The binder covers a patch of strands and loops on dUTP diphosphatase from Acidithrix, where accessible backbone runs alongside nonpolar side chains and several acidic ones.

Target sequence: MPRYAHDGDGGCDLYSIQSYLLEPLQRATIRTGIVLEIPMGFGGLILPRSGLASKFGVTLSNSPGLIDSGYRGELMVALINLDPKNSFAIEEGMRIAQLVIVEVSQFIFEEVEELEGTDRDRGGFGSSGLG

Starting binder sequence: MLKIKVYIILSDDNKIKKAIFELEYDGKKKVTVNKGQLKFKDGKWYYKPLFNKDDDDAEWIELD

In silico complex, binder last:
Amino acid sequence: MPRYAHDGDGGCDLYSIQSYLLEPLQRATIRTGIVLEIPMGFGGLILPRSGLASKFGVTLSNSPGLIDSGYRGELMVALINLDPKNSFAIEEGMRIAQLVIVEVSQFIFEEVEELEGTDRDRGGFGSSGLG
Amino acid sequence: MLKIKVYIILSDDNKIKKAIFELEYDGKKKVTVNKGQLKFKDGKWYYKPLFNKDDDDAEWIELD
């Protein structure tokens, strides 16, 4: 099976609009100042920047963050500093995450009657267990 | 707040080929950008037109 880049052309960078000092092992929710309108049938994934993770141990505490197509609040990035000793300074205008647009499937859950216990109960058991 | 409306362009096999971002700031200006052409500095949003040159020489333009 060949391996390709899988996220196509549908991403953009997310920036901090605030300054914040992440102490060792601290997590914080960082503002982006952005409100998205994503079309129905799609969603957004907030993904960590590999450079922040590899160089500083800073990643998302809820990676990946899923943005529903109906969400109209400000996008927030939940960052965590996994470095046990060094603080990390988030600066205004710093790229802190990336956003990728993905297709999401909607499922319709239907309430059904009992599925007859299971057919496996009857099949693995049925010829001998029925009385 | 900077509002971004996302438009999806699909490939021939109905996979996402590209997302286009339409920017609206202060209820007025709409600008279309691609990945990496937006920044925030000193309380203001800026964008960089992709078509000006082949590279990073394009100047940042304030969204007003």
């Amino acid at each position: 099976m060949p391996r390709y880049a899988h996220d196509g052309d549908g991403g953009c960078d997310l920036y901090s609009i605030q300054s914040y000092l992440l102490e060792p092992l601290q997590r914080a929710t960082i503002r982006t100042g952005i409100v998205l309108e994503i079309p129905m049938g799609f969603g957004g994934l907030i993904l960590p920047r590999s450079g922040l993770a590899s160089k500083f141990g800073v990643t998302l505490s809820n990676s990946p963050g899923l943005i529903d197509s109906g969400y109209r609040g400000e996008l927030m990035v939940a960052l965590i500093n996994l470095d046990p000793k060094n603080s990390f300074a988030i600066e205004e205008g710093m790229r802190i995450a990336q956003l990728v647009i993905v297709e999401v499937s909607q499922f319709i859950f239907e309430e059904v009657e009992e599925l007859e216990g299971t057919d496996r109960d009857r099949g693995g058991f049925g010829s001998s267990g029925l009385g | 707040m900077l509002k971004i409306k996302v438009y999806i362009i699909l490939s021939d096999d109905n996979k996402i080929k590209k997302a286009i971002f339409e920017l609206e700031y202060d209820g007025k200006k709409k600008v279309t950008v691609n990945k990496g052409q937006l920044k925030f500095k000193d309380g203001k949003w800026y964008y960089k037109p992709l078509f000006n040159k082949d590279d990073d020489d394009a100047e940042w333009i304030e969204l007003d």

The binder's first strand pairs with the target backbone from G33 to E37 and continues toward target P39, F42 and I101. Its second and fourth strands meet target G10 to C12, and the fourth extends past target Y15, I17 and E92. Every structure and binding outcome here is computed, with nothing measured. Each design carries mutations to the template, the best binder up to that point.

## Design 1: positions 3, 36 and 38

The K3→Y, G36→V and L38→A mutations greatly boost predicted affinity for the target. Y3 packs on target V35 and E37 and hydrogen bonds to E37, where lysine only grazed V35. V36 packs on target C12 and forms backbone hydrogen bonds with G11 and D13, which glycine did not. Valine favors strand geometry, which may help this pairing, although the mutations cannot be credited separately. Position 38 stays marginal. This becomes the template.

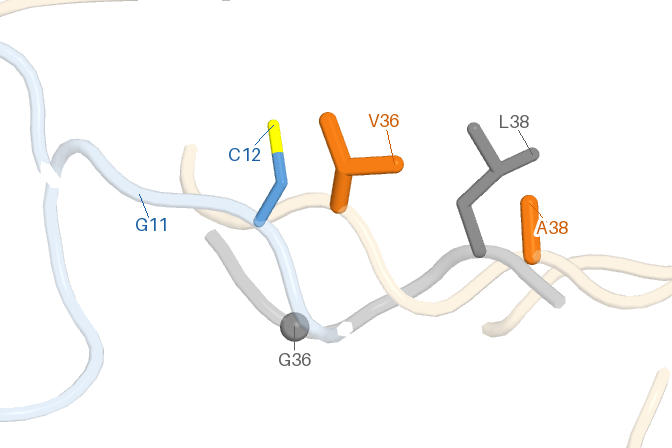
G36→V and L38→A near target G11 and C12, with the old binder laid onto the new pose, old side chains gray, new ones orange and target residues blue. The close-ups each come from a single predicted structure, whose polar contacts are dashed; only those that persist from model to model count as bonds in the text.

## Design 2: positions 35, 37 and 38

If the binder is given K35→F, Q37→S and A38→P, it will likely bind much worse. F35 trades a salt bridge with target D13 for packing on G11 and C12, while S37 hydrogen bonds to the D13 backbone. P38 reaches target I34, but binder Y3 loses target E37. Weaker polar anchoring may contribute, though binder K53 picks up a salt bridge to D13. The template stands.

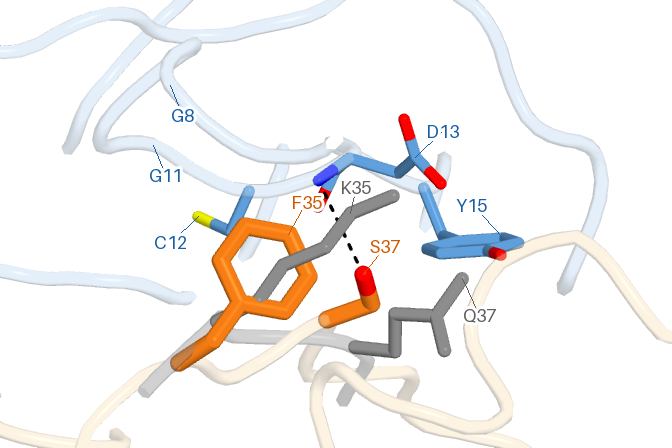
Q37→S and K35→F with target G8, G11, C12, D13 and Y15.

## Design 3: positions 8, 35 and 36

The predicted outcome of I8→E, K35→I and V36→G is a large loss of binding, with no reliable pose. In the template, which is kept, I8 packs on target F42, K35 pairs with D13 and V36 lies along G11 to D13. A charge beside an aromatic ring, a missing salt bridge and a more flexible strand could each hurt.

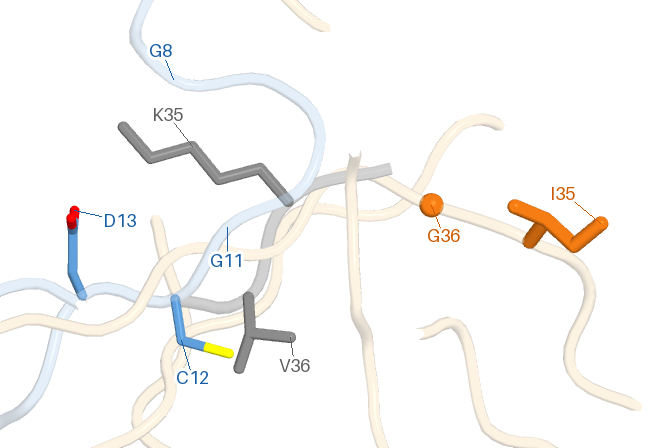
V36→G and K35→I, laid onto the template's pose, with target G8, G11, C12 and D13.

## Design 4: positions 11, 19 and 38

The S11→D, A19→V and A38→P mutations boost predicted affinity. P38 packs on target C12, Y15 and I34, where alanine only brushed Y15, so its compact ring seems to suit this nonpolar spot. Position 19 switches from target I101 to G10, and position 11 remains without lasting contact. Binder N34 also gains backbone pairing with target G11. All three mutations enter the template.

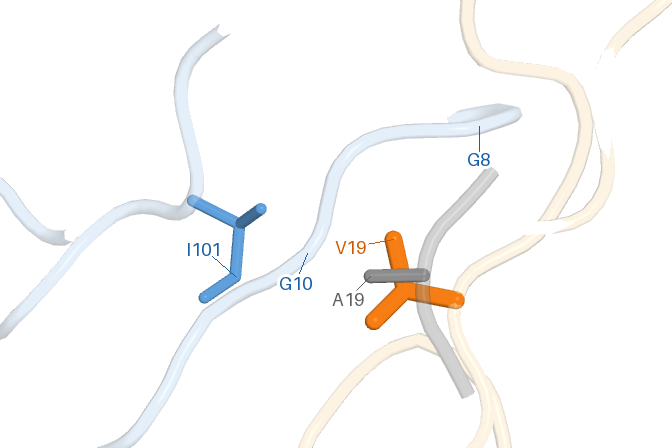
A19→V with target G8, G10 and I101.

## Design 5: positions 12, 30 and 48

Given D12→E, K30→Y and K48→R, the binder will likely bind no differently. None of the original side chains holds a steady target contact, and of the replacements only R48 grazes target Y15. That fits their peripheral placement, and the template is unchanged.

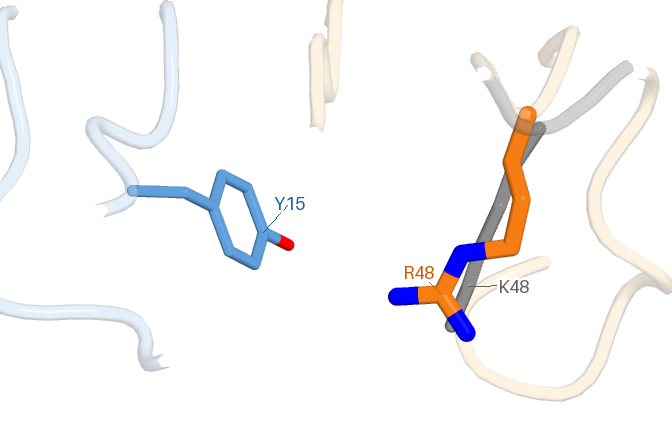
K48→R with target Y15.

## Design 6: positions 30, 35 and 37

The outcome of K30→Y, K35→F and Q37→S is a large predicted loss of binding. Y30 stays off the interface. F35 gives up the salt bridge to target D13 for faint contact with G11 and C12, S37 bonds to the D13 backbone, and binder P38 loses target Y15. A looser fourth strand is a possible but uncertain cause. The template stays.

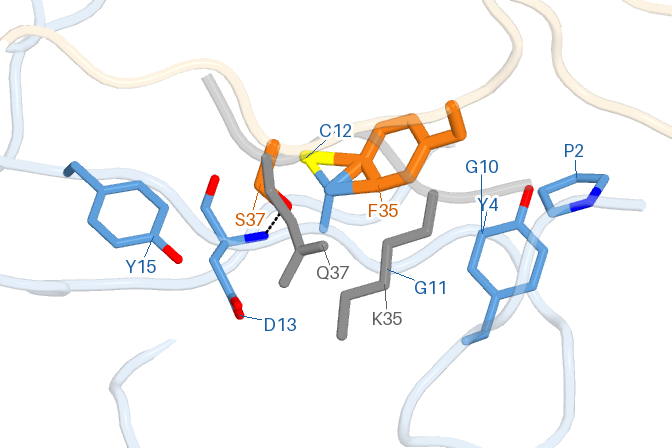
Q37→S and K35→F with target P2, Y4, G10 to D13 and Y15.

## Design 7: positions 3, 40 and 43

The Y3→N, F40→W and G43→R mutations severely compromise predicted affinity. W40 keeps target I17 and adds a hydrogen bond to E92, with which R43 forms a salt bridge. However, N3 loses the tyrosine's hold on target E37, and binder V6 loses packing on E37, I38 and I101. The new polar contacts apparently cannot offset a weakened first strand, and none of the mutations is kept.

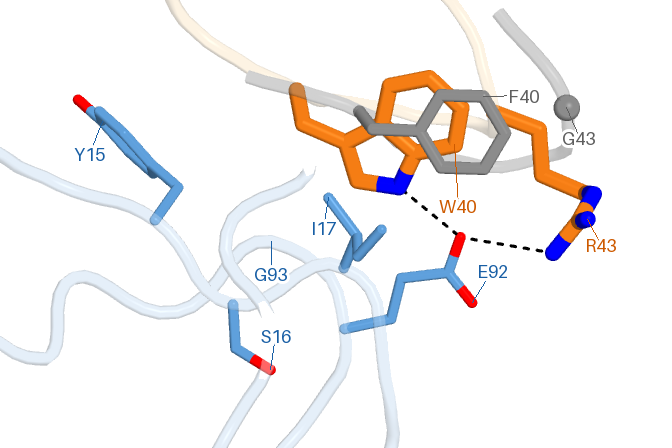
F40→W and G43→R with target Y15, S16, I17, E92 and G93.

## Design 8: positions 6, 21 and 40

With V6→Y, F21→E and F40→N, the binder will likely bind far worse, and its placement becomes uncertain. The template's V6 nestles among target L36 to P39 and I101, F21 covers G10, G11 and I101, and F40 rests on I17. Tyrosine may crowd the first site, while polar residues plausibly suit the other two poorly. The template remains.

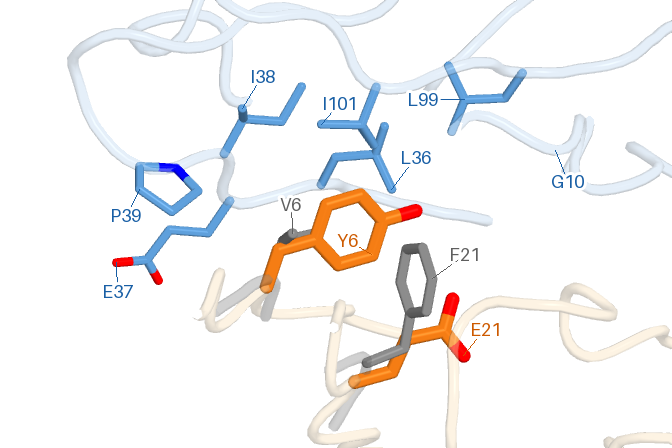
V6→Y and F21→E with target G10, L36 to P39, L99 and I101.

## Design 9: positions 35, 37 and 48

The predicted outcome of K35→F, Q37→S and K48→R is no real change in binding, so the template stands. The salt bridge from position 35 to target D13 again disappears, but S37 preserves glutamine's hydrogen bond to D13 and packing on Y15. R48 only skims target Y15. K35→F with Q37→S is therefore tolerable in some settings, and the contacts do not fully explain the contrast with design 6.

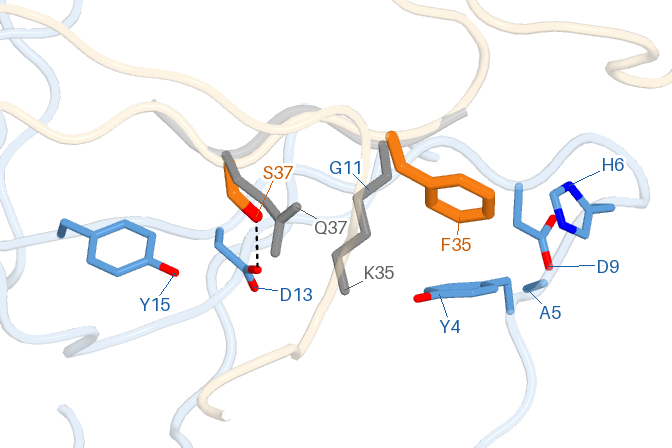
Q37→S and K35→F with target Y4, A5, H6, D9, G11, D13 and Y15.

## Design 10: positions 31, 35 and 48

The V31→E, K35→F and K48→R mutations boost predicted affinity. Positions 31 and 48 make no steady contact before or after, and F35 exchanges its salt bridge to target D13 for a light touch on G8 and G11. The gains appear elsewhere: binder F21 packs on target C12, Q37 hydrogen bonds to Y15, and K41 bonds to the E92 backbone. Relative to design 9, either retaining Q37 or adding E31 could be responsible. This is the new template.

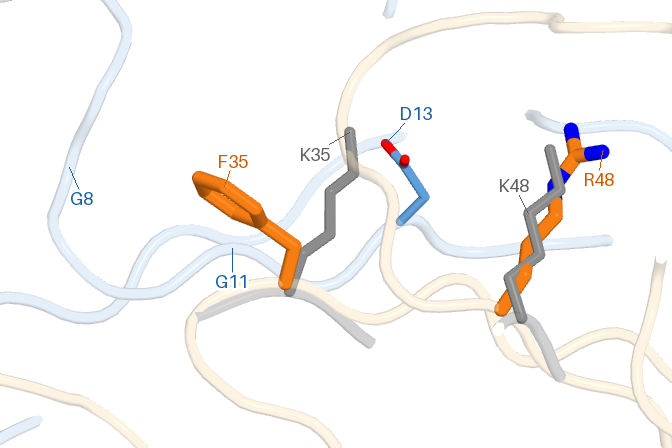
K35→F and K48→R with target G8, G11 and D13.

## Design 11: positions 4, 34 and 51

If the binder is given I4→G, N34→D and F51→M, it will likely bind much worse. G4 and D34 keep their backbone pairing but lose packing on target L36 and D9, respectively. M51 abandons the patch that phenylalanine covered, target G11 to D13, Q98 and V100. Backbone pairing seems insufficient without side-chain packing, and the template is retained.

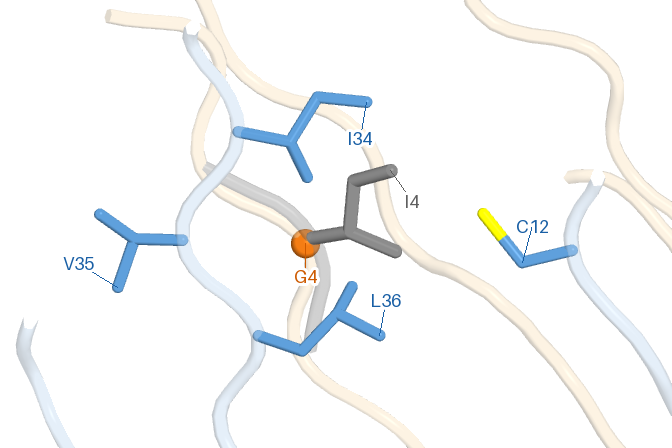
I4→G with target C12, I34, V35 and L36.

## Design 12: positions 3, 36 and 38

The outcome of Y3→F, V36→Y and P38→F is a large predicted loss of binding. F3 packs on target V35 as tyrosine did. Y36 loses the backbone bonds to target G11 and D13, and F38 keeps C12 but loses Y15 and I34. The large rings probably hold the fourth strand away from the target. The template is unchanged.

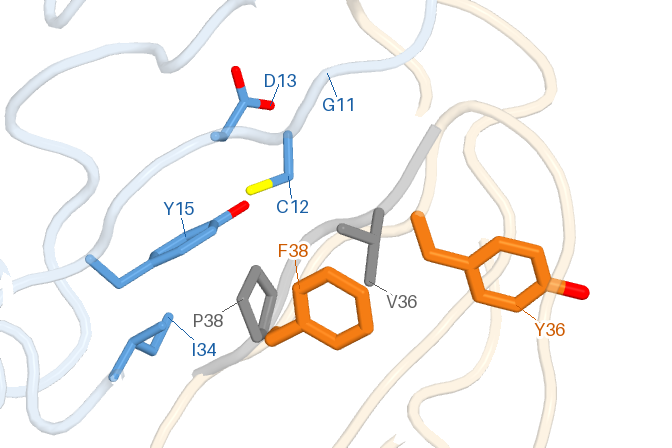
V36→Y and P38→F with target G11, C12, D13, Y15 and I34.

## Design 13: positions 6, 10 and 53

The V6→I, L10→M and K53→Y mutations sharply compromise predicted affinity. The pose shifts, and I6 keeps its backbone bond to target E37 but loses packing on L36, E37 and I38, hinting that even one extra carbon fits poorly. M10 barely reaches target F42, on which leucine packed, and Y53 loses lysine's faint contacts with target D13 and R95. The template stays.

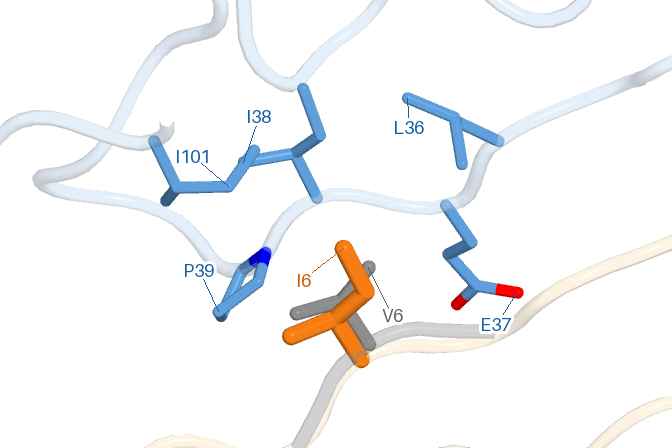
V6→I with target L36 to P39 and I101.

## Design 14: positions 38, 40 and 52

Given P38→L, F40→Y and N52→S, the binder will likely bind far worse. Y40 adds packing on target Y15 and a hydrogen bond to E92, but L38 loses Y15 and I34, and S52 loses the bond to target D13. The pose moves, and binder V6 slips off target E37 and I38. As in design 7, reaching E92 coincides with a looser first strand. Nothing is carried forward.

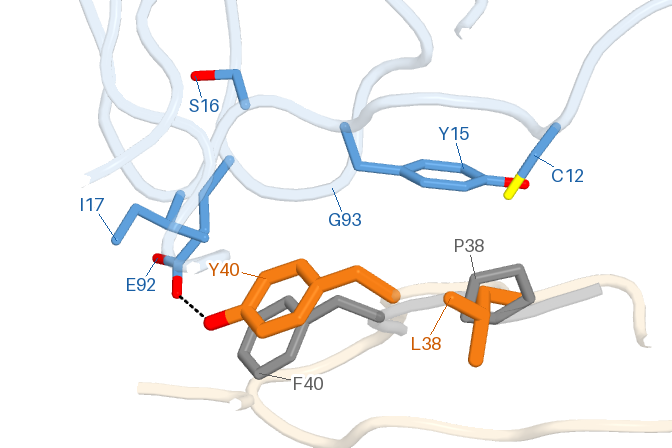
F40→Y and P38→L with target C12, Y15, S16, I17, E92 and G93, the old binder laid onto the new pose.

## Design 15: positions 16, 37 and 60

The predicted outcome of I16→N, Q37→L and W60→H is a large loss of binding. In a shifted pose, L37 packs on target C12 and L14, but its side chain cannot replace glutamine's hydrogen bonds to D13 and Y15. N16 leaves target F42, and H60 only brushes Y15, where tryptophan packed. Both polar and nonpolar anchors appear weakened, and the template stands.

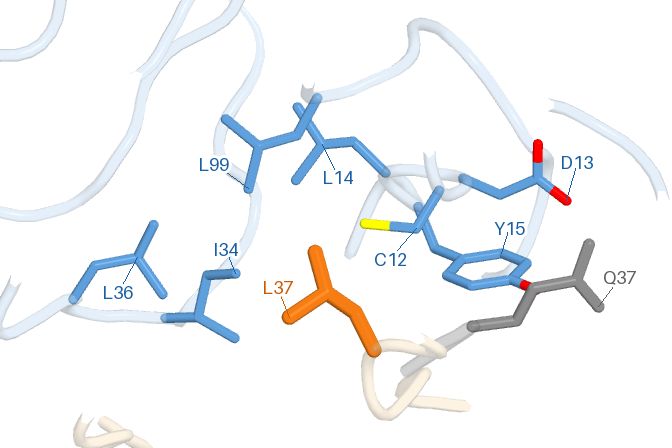
Q37→L with target C12 to Y15, I34, L36 and L99.

## Design 16: positions 5, 21 and 34

The K5→Y, F21→L and N34→L mutations severely compromise predicted affinity and leave no trustworthy pose. In the retained template, K5 packs on target E37, F21 covers G10 to C12, and N34 touches D9 and pairs with G11. Glycines expose flat backbone, which a ring may cover better than leucine, though any of the three changes could be responsible.

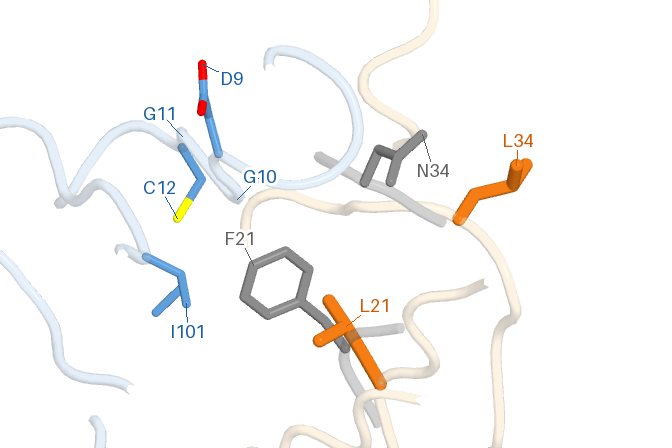
F21→L and N34→L with target D9 to C12 and I101.

## Design 17: positions 6, 43 and 51

If the binder is given V6→R, G43→Y and F51→T, it will likely bind much worse, with no dependable pose. Arginine brings length and charge to the snug site by target I38 and I101, and threonine is probably too small to cover target G11 to D13, Q98 and V100. G43 had only grazed target E92. The template remains.

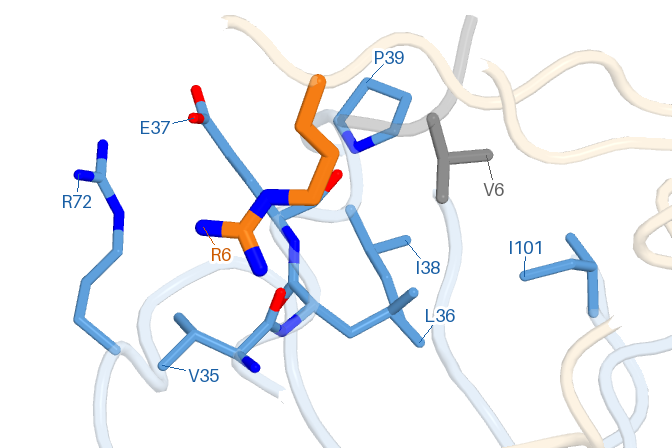
V6→R, laid onto the template's pose, with target V35 to P39, R72 and I101.

## Design 18: positions 37, 39 and 51

The outcome of Q37→N, K39→L and F51→N is a large predicted loss of binding. L39 reproduces lysine's packing on target Y15 and G93. The shorter N37 bonds only to the target D13 backbone, N51 makes no lasting contact, and binder F21 and V36 also lose contacts along target G11 to D13. These residues seem to support one another, and the template is kept.

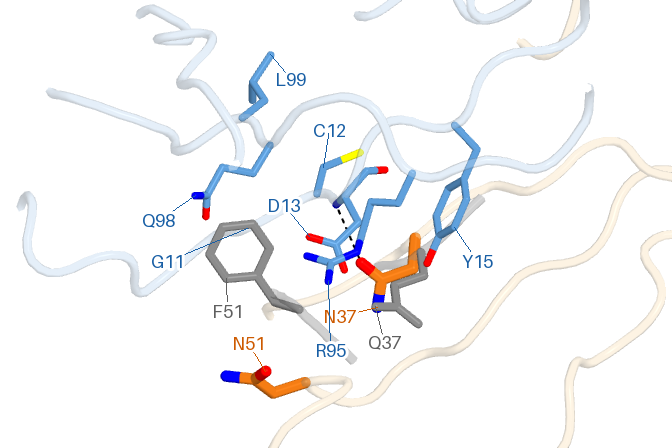
F51→N and Q37→N with target G11 to D13, Y15, R95, Q98 and L99.

## Design 19: positions 1, 19 and 60

The M1→Q, V19→F and W60→F mutations greatly compromise predicted affinity. Q1 loses target E74, while F60 still packs on Y15. F19 adds target D9 and I101 to its G10 contact, but binder V6 loses packing on target E37 and I38, and L10 leaves F42. The larger ring at 19 may displace the first strand. These mutations are dropped.

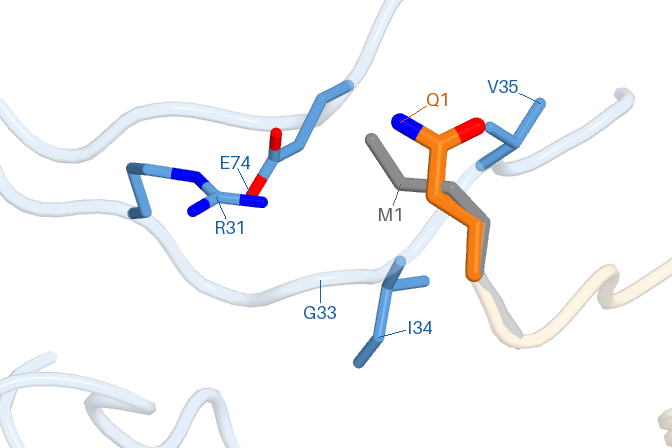
M1→Q with target R31, G33, I34, V35 and E74.

## What the target wants

Design 10 is the best overall, with a confidently modelled interface and far better predicted binding than the start. It carries K3→Y, S11→D, A19→V, V31→E, K35→F, G36→V, A38→P and K48→R.

Final binder sequence: MLYIKVYIILDDDNKIKKVIFELEYDGKKKETVNFVQPKFKDGKWYYRPLFNKDDDDAEWIELD

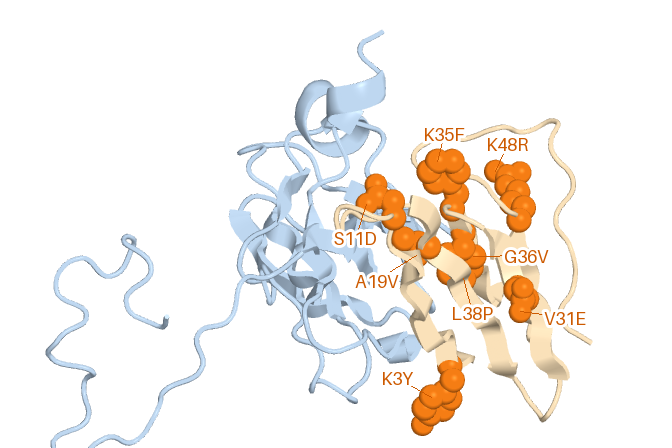
The final complex, with the target pale blue, the binder pale orange and side chains that differ from the start as orange spheres.

Because mutations came in groups, preferences at single positions are inferences. The predictions favor two stretches of backbone pairing: binder L2, I4 and V6 along target G33 to E37, and binder N34 and V36 along target G11 and D13. Compact side chains suit the close packing beside them, with valine at binder 6 and 36 and proline at 38.

They also favor phenylalanines at binder 21 and 51 over the target surface around G11 and C12, and nonpolar residues at binder 8, 10 and 16 against target F42. Binder 37 appears best as glutamine, which hydrogen bonds to both target D13 and Y15, although serine is tolerated once. The salt bridge from binder 35 is dispensable.

The predictions argue against extra bulk at binder 6, 19, 36 or 38, glycine at 4 or 36, and replacing the rings at 21 and 51. Added bonds to target E92 show no predicted benefit in designs that lose packing along the first strand.